Designing an antibody Fv against an aminomethyltransferase domain protein

The target is the aminomethyltransferase C-terminal domain-containing protein from a Saprospirales bacterium.

Target sequence: MTKLNKNGRFPSKDFFIAQKEKGLEKSLVGFIMEDKRIPRKGYPILDMEGHVIGEVTSGTHSPSLDVPVGMGYVLKAHAVPQTNIQIDFGRKSQVARLIKLPFYKKPE

Starting Fv, numbered sequentially along each chain, with H: marking heavy-chain residues, L: light-chain residues and no prefix those of the target: VH: DVQLKQSGSSLVQPSQSLSVTCTVSGFSLTDYDIHWVRQSPGKGLEWLGVIEDDGDTQYNAAFISRLSITKDNSKSQVFFKMNSLQARDTAIYYCAREDDDDREDDTIEYWGQGTSVTVSS VL: DIQVTQTPSSLSASLGGKVTITCKTSQDIYNMVAWYQHKPGKGPRLLIHYASILQPGIPSRFSGSGSGRDYSFSISNLEPEDIATYYCLQRRLSETFGGGTKLEIK

A model of the two together, with the target as the first chain:
Amino acid sequence: MTKLNKNGRFPSKDFFIAQKEKGLEKSLVGFIMEDKRIPRKGYPILDMEGHVIGEVTSGTHSPSLDVPVGMGYVLKAHAVPQTNIQIDFGRKSQVARLIKLPFYKKPE
Amino acid sequence: DVQLKQSGSSLVQPSQSLSVTCTVSGFSLTDYDIHWVRQSPGKGLEWLGVIEDDGDTQYNAAFISRLSITKDNSKSQVFFKMNSLQARDTAIYYCAREDDDDREDDTIEYWGQGTSVTVSS
Amino acid sequence: DIQVTQTPSSLSASLGGKVTITCKTSQDIYNMVAWYQHKPGKGPRLLIHYASILQPGIPSRFSGSGSGRDYSFSISNLEPEDIATYYCLQRRLSETFGGGTKLEIK
Repeated sequence: MTKLNKNGRFPSKDFFIAQKEKGLEKSLVGFIMEDKRIPRKGYPILDMEGHVIGEVTSGTHSPSLDVPVGMGYVLKAHAVPQTNIQIDFGRKSQVARLIKLPFYKKPE
Repeated sequence: DVQLKQSGSSLVQPSQSLSVTCTVSGFSLTDYDIHWVRQSPGKGLEWLGVIEDDGDTQYNAAFISRLSITKDNSKSQVFFKMNSLQARDTAIYYCAREDDDDREDDTIEYWGQGTSVTVSS
Repeated sequence: DIQVTQTPSSLSASLGGKVTITCKTSQDIYNMVAWYQHKPGKGPRLLIHYASILQPGIPSRFSGSGSGRDYSFSISNLEPEDIATYYCLQRRLSETFGGGTKLEIK
């Protein structure tokens, strides 16, 4: 579900155009995979409805988290920490959770 | 060592069914997907379907009405069945495994020896 | 389903030459394409995955490129062992082979 209607009002055409252009901006995000497959640079990032919202820039296995993690650029409207996205692995997609970078707290 | 060994093949009469068993070793069927591909003189390579590590299947739409892929994880066997064969189904049928699960693309890499199937009277 | 059009269906080229084979898809596949070599009596041999990544042990005279819906595969410095049929395999949402390209040398 998107949060397109922030206050239940429909602004002017110029405001809609500006909002659309702002929605095309991308943000760098981190994510944690729910499965063992490692996301790779270039893989599409999808919303939970399957629409392409971005692209993976890196992925690796996290020794501390014992799951794959990655980074990518996503449309700013979808760059909401603690929400779910999908990574397109081709025949299958896999769920990942957006997180605020950095992935780890510094060791205590 | 990864190996996929297929049952021997046969002459099949028109409208009959084909059954091929793929016995795997060197890995567990609970960890890898197994694909089926055929090579025919008229169409070259055709992807037929896949049975996934969790047992779910996906079939090529052109074959879905007559194709069934099942497996027995404990016996390390995958079973391919295709019904209503006709002359155009004459081909070499392969089972194949995707690459290691640590890779990002899971491309089909390991192939069985092939099962030659001829459909004729 | 994603449709794949592979061209040409056959090629004839000289030793030491270069050939290029193309695959076009009916929708974006985000580099989820592999290239295979197939010789009679053997299973297909994976050459390139993810559009451009060369498999270990495959000579660097094989290459792949492309994006979106348009992908290319090239063999430079052709050798006699390259006589084979070549296929692309698109791997997004489903698996679809191209129609193949028979390569003849000379």

All the structures and binding outcomes we discuss are computed predictions, and none has been measured.

1. We begin with H:D106G in CDR-H3, which is predicted to be about as effective a binder as the starting sequence. The aspartate forms a salt bridge with target R37, while glycine, having no side chain, makes no lasting contact. That bridge apparently contributes little here, perhaps because pairing the charges only just repays the cost of taking them from water. We keep the aspartate.

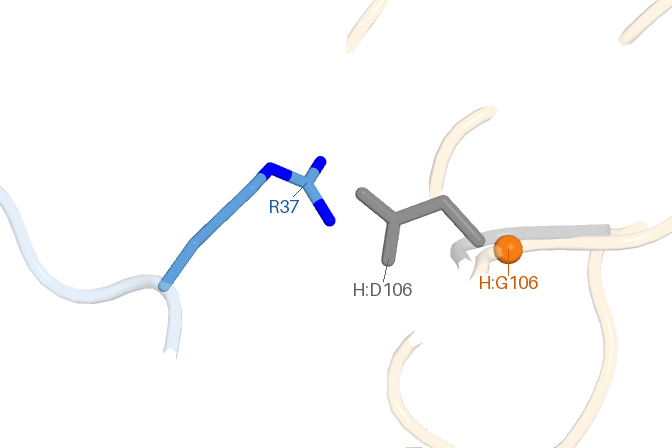
H:D106G beside target R37, with the old side chain in gray, the new in orange and target residues in blue. Only one of the repeated predictions is pictured each time, with dashes for its possible hydrogen bonds; the description keeps to bonds found in a majority of the models.

2. If L:Y50V is engineered into CDR-L2, the target is expected to find the antibody a tighter partner. The tyrosine lies against target Y43 and hydrogen-bonds to the backbone of K41 and G42. Valine gives all that up and rests against R40. Meanwhile, H:R103 gains a backbone hydrogen bond to R40, and H:D106 settles against R37. The smaller side chain may let the target sit better against CDR-H3. This variant becomes the parent sequence, the best so far and the one we build on.

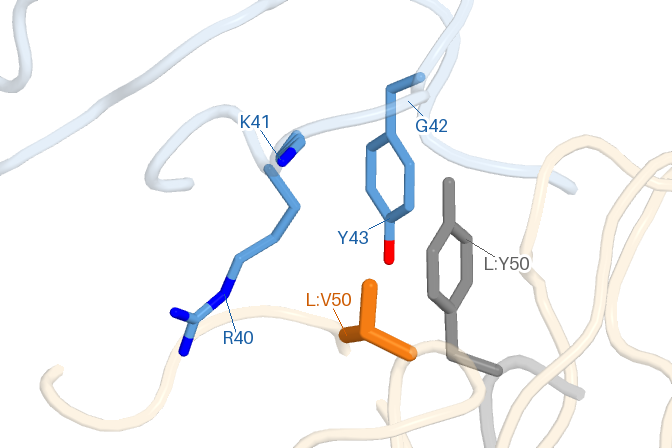
L:Y50V with target R40, K41, G42 and Y43.

3. With H:E52W in CDR-H2, the antibody is predicted to bind less avidly than the parent sequence. The glutamate forms a salt bridge with target R91 and leans on K92. Tryptophan still reaches K92 but cannot pair with the arginine, and nearby H:V50 loses its own contact with R91. This suggests that bulk is no substitute for negative charge here, and the glutamate stays.

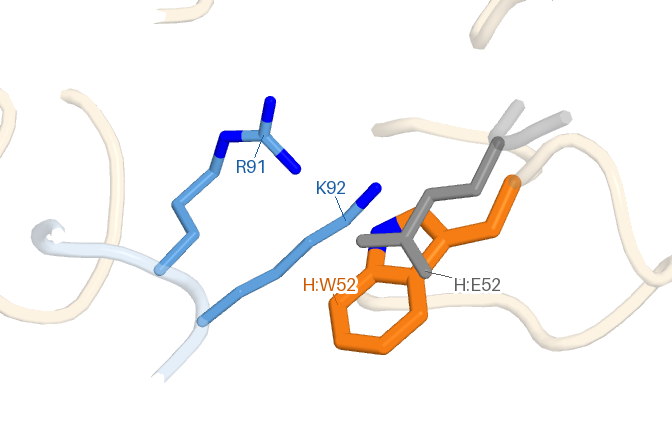
H:E52W with target R91 and K92.

4. Relative to the parent sequence, L:Y30F in CDR-L1 leaves the modelled association essentially unchanged. Both rings sit against P44, on a strand of the target, and aromatic faces generally suit proline well. The swap removes only the hydroxyl, which seems dispensable. With nothing gained, we keep tyrosine.

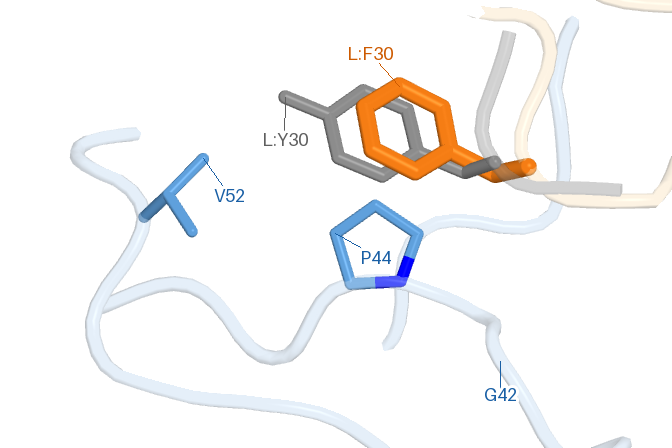
L:Y30F with target G42, P44 and V52.

5. As a variant of the parent sequence, H:D53S in CDR-H2 is computed to be a roughly equal binder. The aspartate only grazes target K36 and K92, and serine holds no consistent contact. H:D101 also slips off K36. Neither that contact nor the charge on H:D53 appears to matter much at this stage, and the swap is not carried forward.

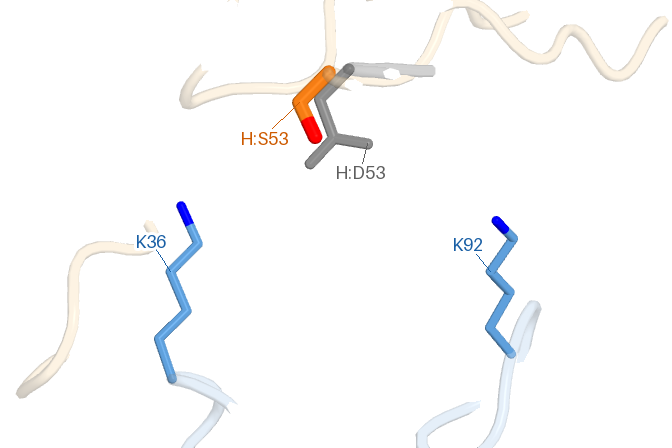
H:D53S with target K36 and K92.

6. Put L:Y30R into CDR-L1, and the predicted grip on the target is much the same. The pose, however, moves. Where tyrosine meets P44, arginine lies along target L46 and V52, hydrogen-bonds to the backbone of G50 and forms a salt bridge with D88. Elsewhere, H:D56 pairs with K92, L:M32 meets P44 and L:V50 meets G42. In exchange, CDR-H3 loses the salt bridge from H:E104 to R40 and the contacts of H:D101 with K36 and H:D106 with R37. Gains and losses seem to cancel, and the parent sequence stands.

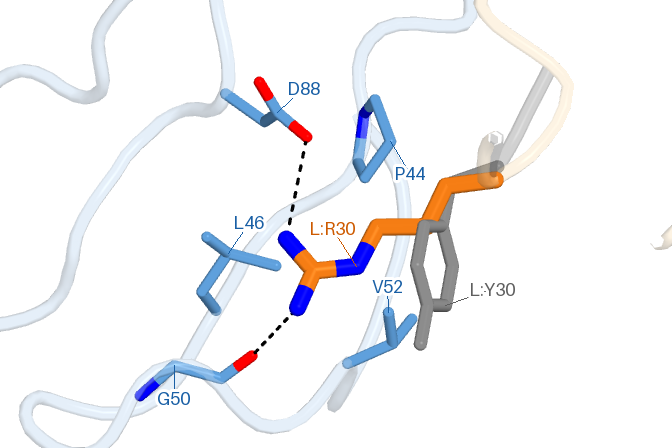
L:Y30R, with the old binder laid onto the new pose, beside target P44, L46, G50, V52 and D88.

7. The antibody with H:D105V in CDR-H3 is expected to bind more avidly than the parent sequence. The position itself is peripheral: aspartate brushes target R40 and Y43, and valine brushes only R40. But look at its neighbour. H:D106 leaves R37, lies against R40, forms a salt bridge with it and hydrogen-bonds to Y43. H:E104 gives up its own bridge to R40, and H:D101 leaves K36. The benefit is probably indirect, with an uncharged, beta-branched residue favoring a loop shape that places H:D106 better. This swap joins the parent sequence.

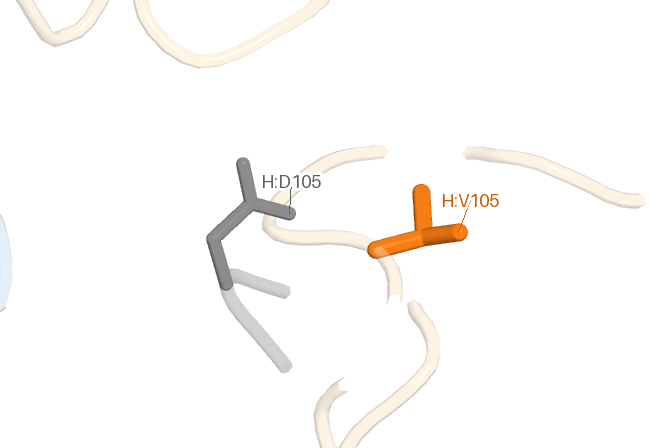
H:D105V, with the old binder laid onto the new pose and no target residue close enough to draw.

8. Compared with the parent sequence, L:M32F in CDR-L1 greatly weakens the predicted association. Methionine nestles among target Y43, D88, F89 and G90. Phenylalanine touches all of these and P44 too, while L:R91 gains a backbone-to-backbone hydrogen bond with target R91 and L:R92 comes against D88. Yet H:D106 loses both its close fit and its salt bridge with R40, and L:N31 loses a hydrogen bond to the K41 backbone. A rigid ring may prop the partners apart where flexible methionine adapts. We keep methionine.

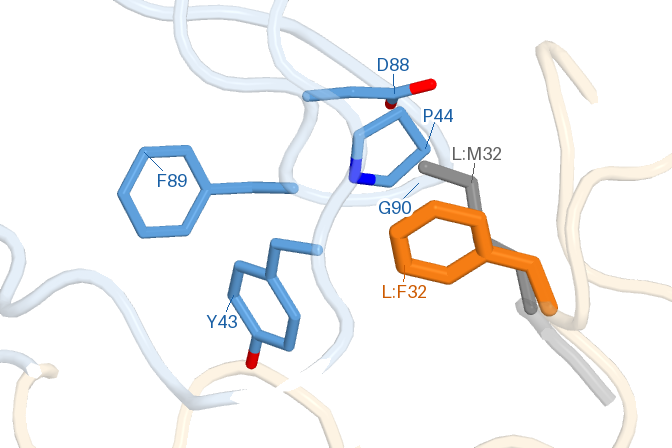
L:M32F, with the old binder laid onto the new pose, among target Y43, P44, D88, F89 and G90.

9. This round's variant, H:R103Y in CDR-H3, is a stronger predicted binder than the parent sequence. Arginine touches target K36 and I38 and makes a backbone hydrogen bond to R40, but it also holds a positive charge near that of K36. Tyrosine retains only the K36 contact. Relief of repulsion is the likely gain, since a neutral ring can lie along a lysine without that penalty. We carry the tyrosine forward.

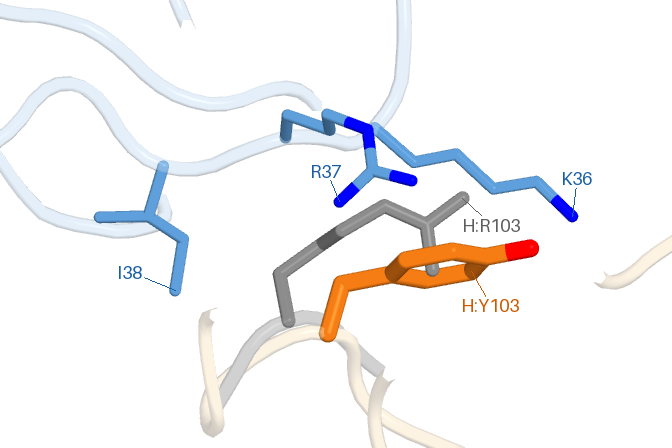
H:R103Y with target K36, R37 and I38.

10. If L:M32F goes into this updated parent sequence, the target is predicted to find it a far looser partner. Again the ring adds P44 to methionine's contacts, and L:R91 gains its backbone bond with target R91. L:Y30 also reaches V52. In CDR-H3, H:D106 moves off R40 and pairs with R37, H:D99 loses its salt bridge to R37, and H:Y103 leaves K36. In both backgrounds, then, extra light-chain contact seems to come at the expense of the heavy-chain loop. Methionine stays.

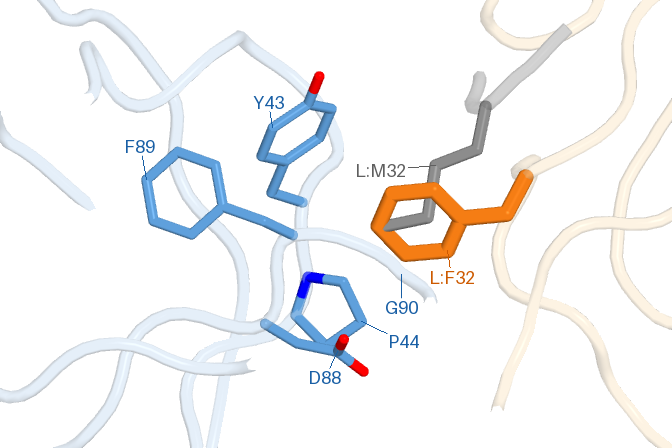
L:M32F with target Y43, P44, D88, F89 and G90.

11. With L:N31Q in CDR-L1, we expect less avid binding than with the parent sequence. Asparagine hydrogen-bonds to the backbone of target K41, whereas glutamine, the same amide with an extra methylene, only skims that residue. The bridge from H:D99 to R37 goes too. A new backbone hydrogen bond from H:Y103 to R40 and a contact between L:E95 and target R91 evidently fail to compensate. Reach seems to matter here, and we retain asparagine.

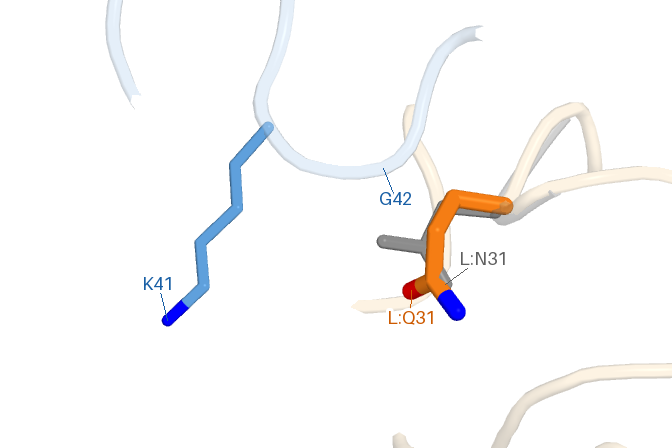
L:N31Q with target K41 and G42.

12. Relative to the parent sequence, H:D102S in CDR-H3 weakens the computed association. Both side chains make only glancing contact with target I38, so the contacts do not explain the result. The aspartate might help shape the loop or attract this basic surface from a distance, but that is conjecture. We set the swap aside.

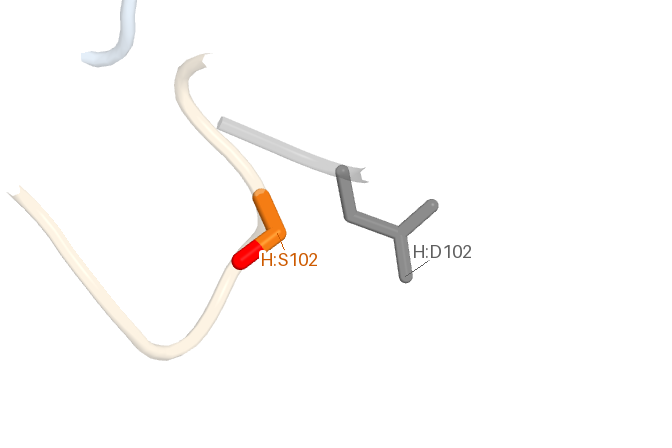
H:D102S, with no target residue close enough to draw.

13. As a variant of the parent sequence, H:E98L in CDR-H3 is predicted to be a weaker binder. Glutamate forms a salt bridge with target R91, while leucine finds no regular partner on the target. H:Q58 comes against R91, but the loop loses the bridge from H:D99 to R37, the backbone hydrogen bond from H:E104 to R40 and the close fit of H:D106 against R40. The glutamate plausibly both holds R91 and steadies the loop, and it remains.

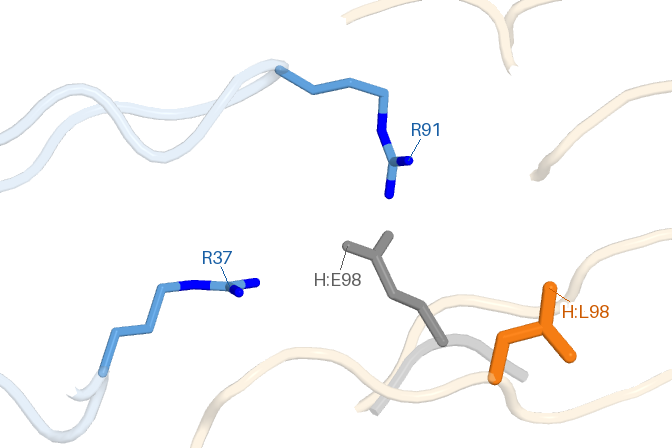
H:E98L with target R37 and R91.

14. Engineer H:E52I into CDR-H2, and the target is expected to find a looser partner. Glutamate's salt bridge with target R91 and its contact with K92 both dwindle to a faint touch, although L:E95 gains contact with R91. Two quite different hydrophobic residues have now fallen short here, which points to the missing charge as the common cause. The parent sequence is unchanged.

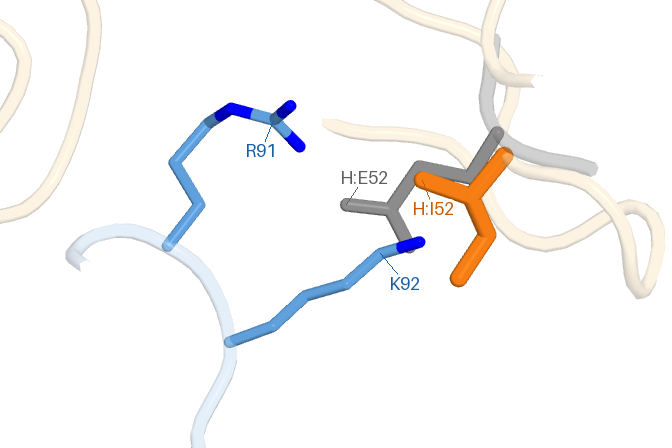
H:E52I with target R91 and K92.

15. The antibody with H:D102E in CDR-H3 is modelled as binding less avidly than the parent sequence. Aspartate grazes target I38, and glutamate grazes both I38 and K36. The salt bridge with R37 passes from H:D99 to H:D100. Since this swap preserves the charge, charge alone cannot explain why aspartate beats both serine and glutamate. Its particular geometry may suit the loop, though the contacts leave that open. We keep aspartate.

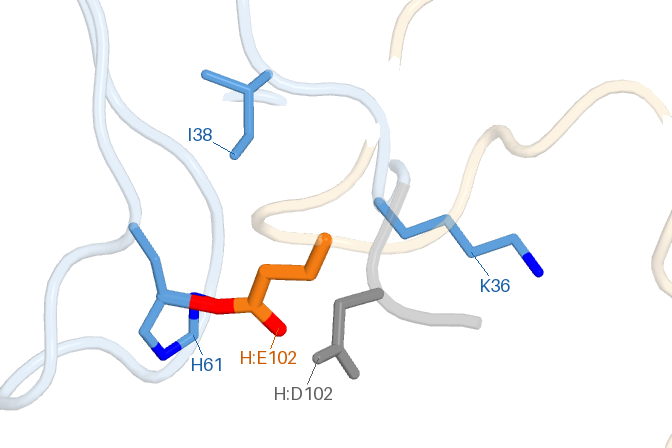
H:D102E with target K36, I38 and histidine 61.

The best design therefore carries L:Y50V, H:D105V and H:R103Y. It is predicted to bind far better than the start, and its interface is modelled with confidence.

Final sequence: VH: DVQLKQSGSSLVQPSQSLSVTCTVSGFSLTDYDIHWVRQSPGKGLEWLGVIEDDGDTQYNAAFISRLSITKDNSKSQVFFKMNSLQARDTAIYYCAREDDDDYEVDTIEYWGQGTSVTVSS VL: DIQVTQTPSSLSASLGGKVTITCKTSQDIYNMVAWYQHKPGKGPRLLIHVASILQPGIPSRFSGSGSGRDYSFSISNLEPEDIATYYCLQRRLSETFGGGTKLEIK

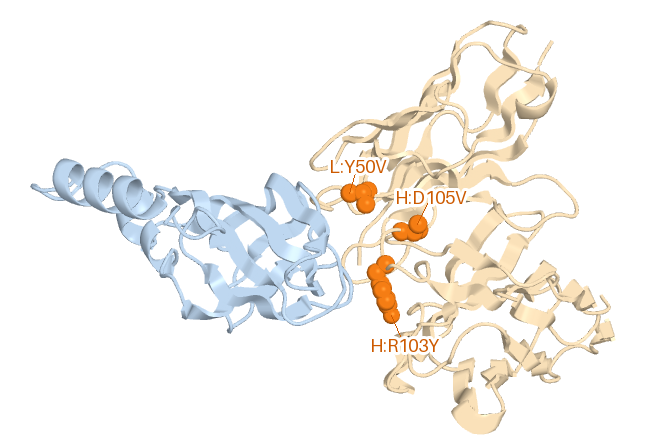
The whole final complex, with the target in pale blue, the binder in pale orange and the side chains that differ from the start as orange spheres.

So what does this target want? The predictions favor acidic side chains facing its basic loops. H:D33, H:E52, H:E98 and L:E95 all pair with target R91, and hydrophobic replacements at H:E52 or H:E98 lower the expected affinity. H:D33 and H:D53 pair with K92, although H:D53 seems dispensable in an earlier background. H:D99 takes R37, and H:D106, expendable at the start, ends up holding R40 and Y43.

On the light chain, the predictions favor a close fit: flexible methionine at L:32 against Y43 and D88 through G90, short asparagine at L:31 for the K41 backbone, and compact valine at L:50 beside R40. L:R92 pairs with D88, and the backbone of L:L93 bonds to that of G90. L:30 is tolerant, accepting tyrosine, phenylalanine or, with a shifted pose, arginine.

Within CDR-H3, they favor aspartate at H:102, neutral tyrosine at H:103 and valine at H:105, so more negative charge is not always better. They argue against a positive charge beside K36, a phenylalanine ring at L:32, a longer side chain at L:31 or H:102, and trading away the glutamates that hold target R91.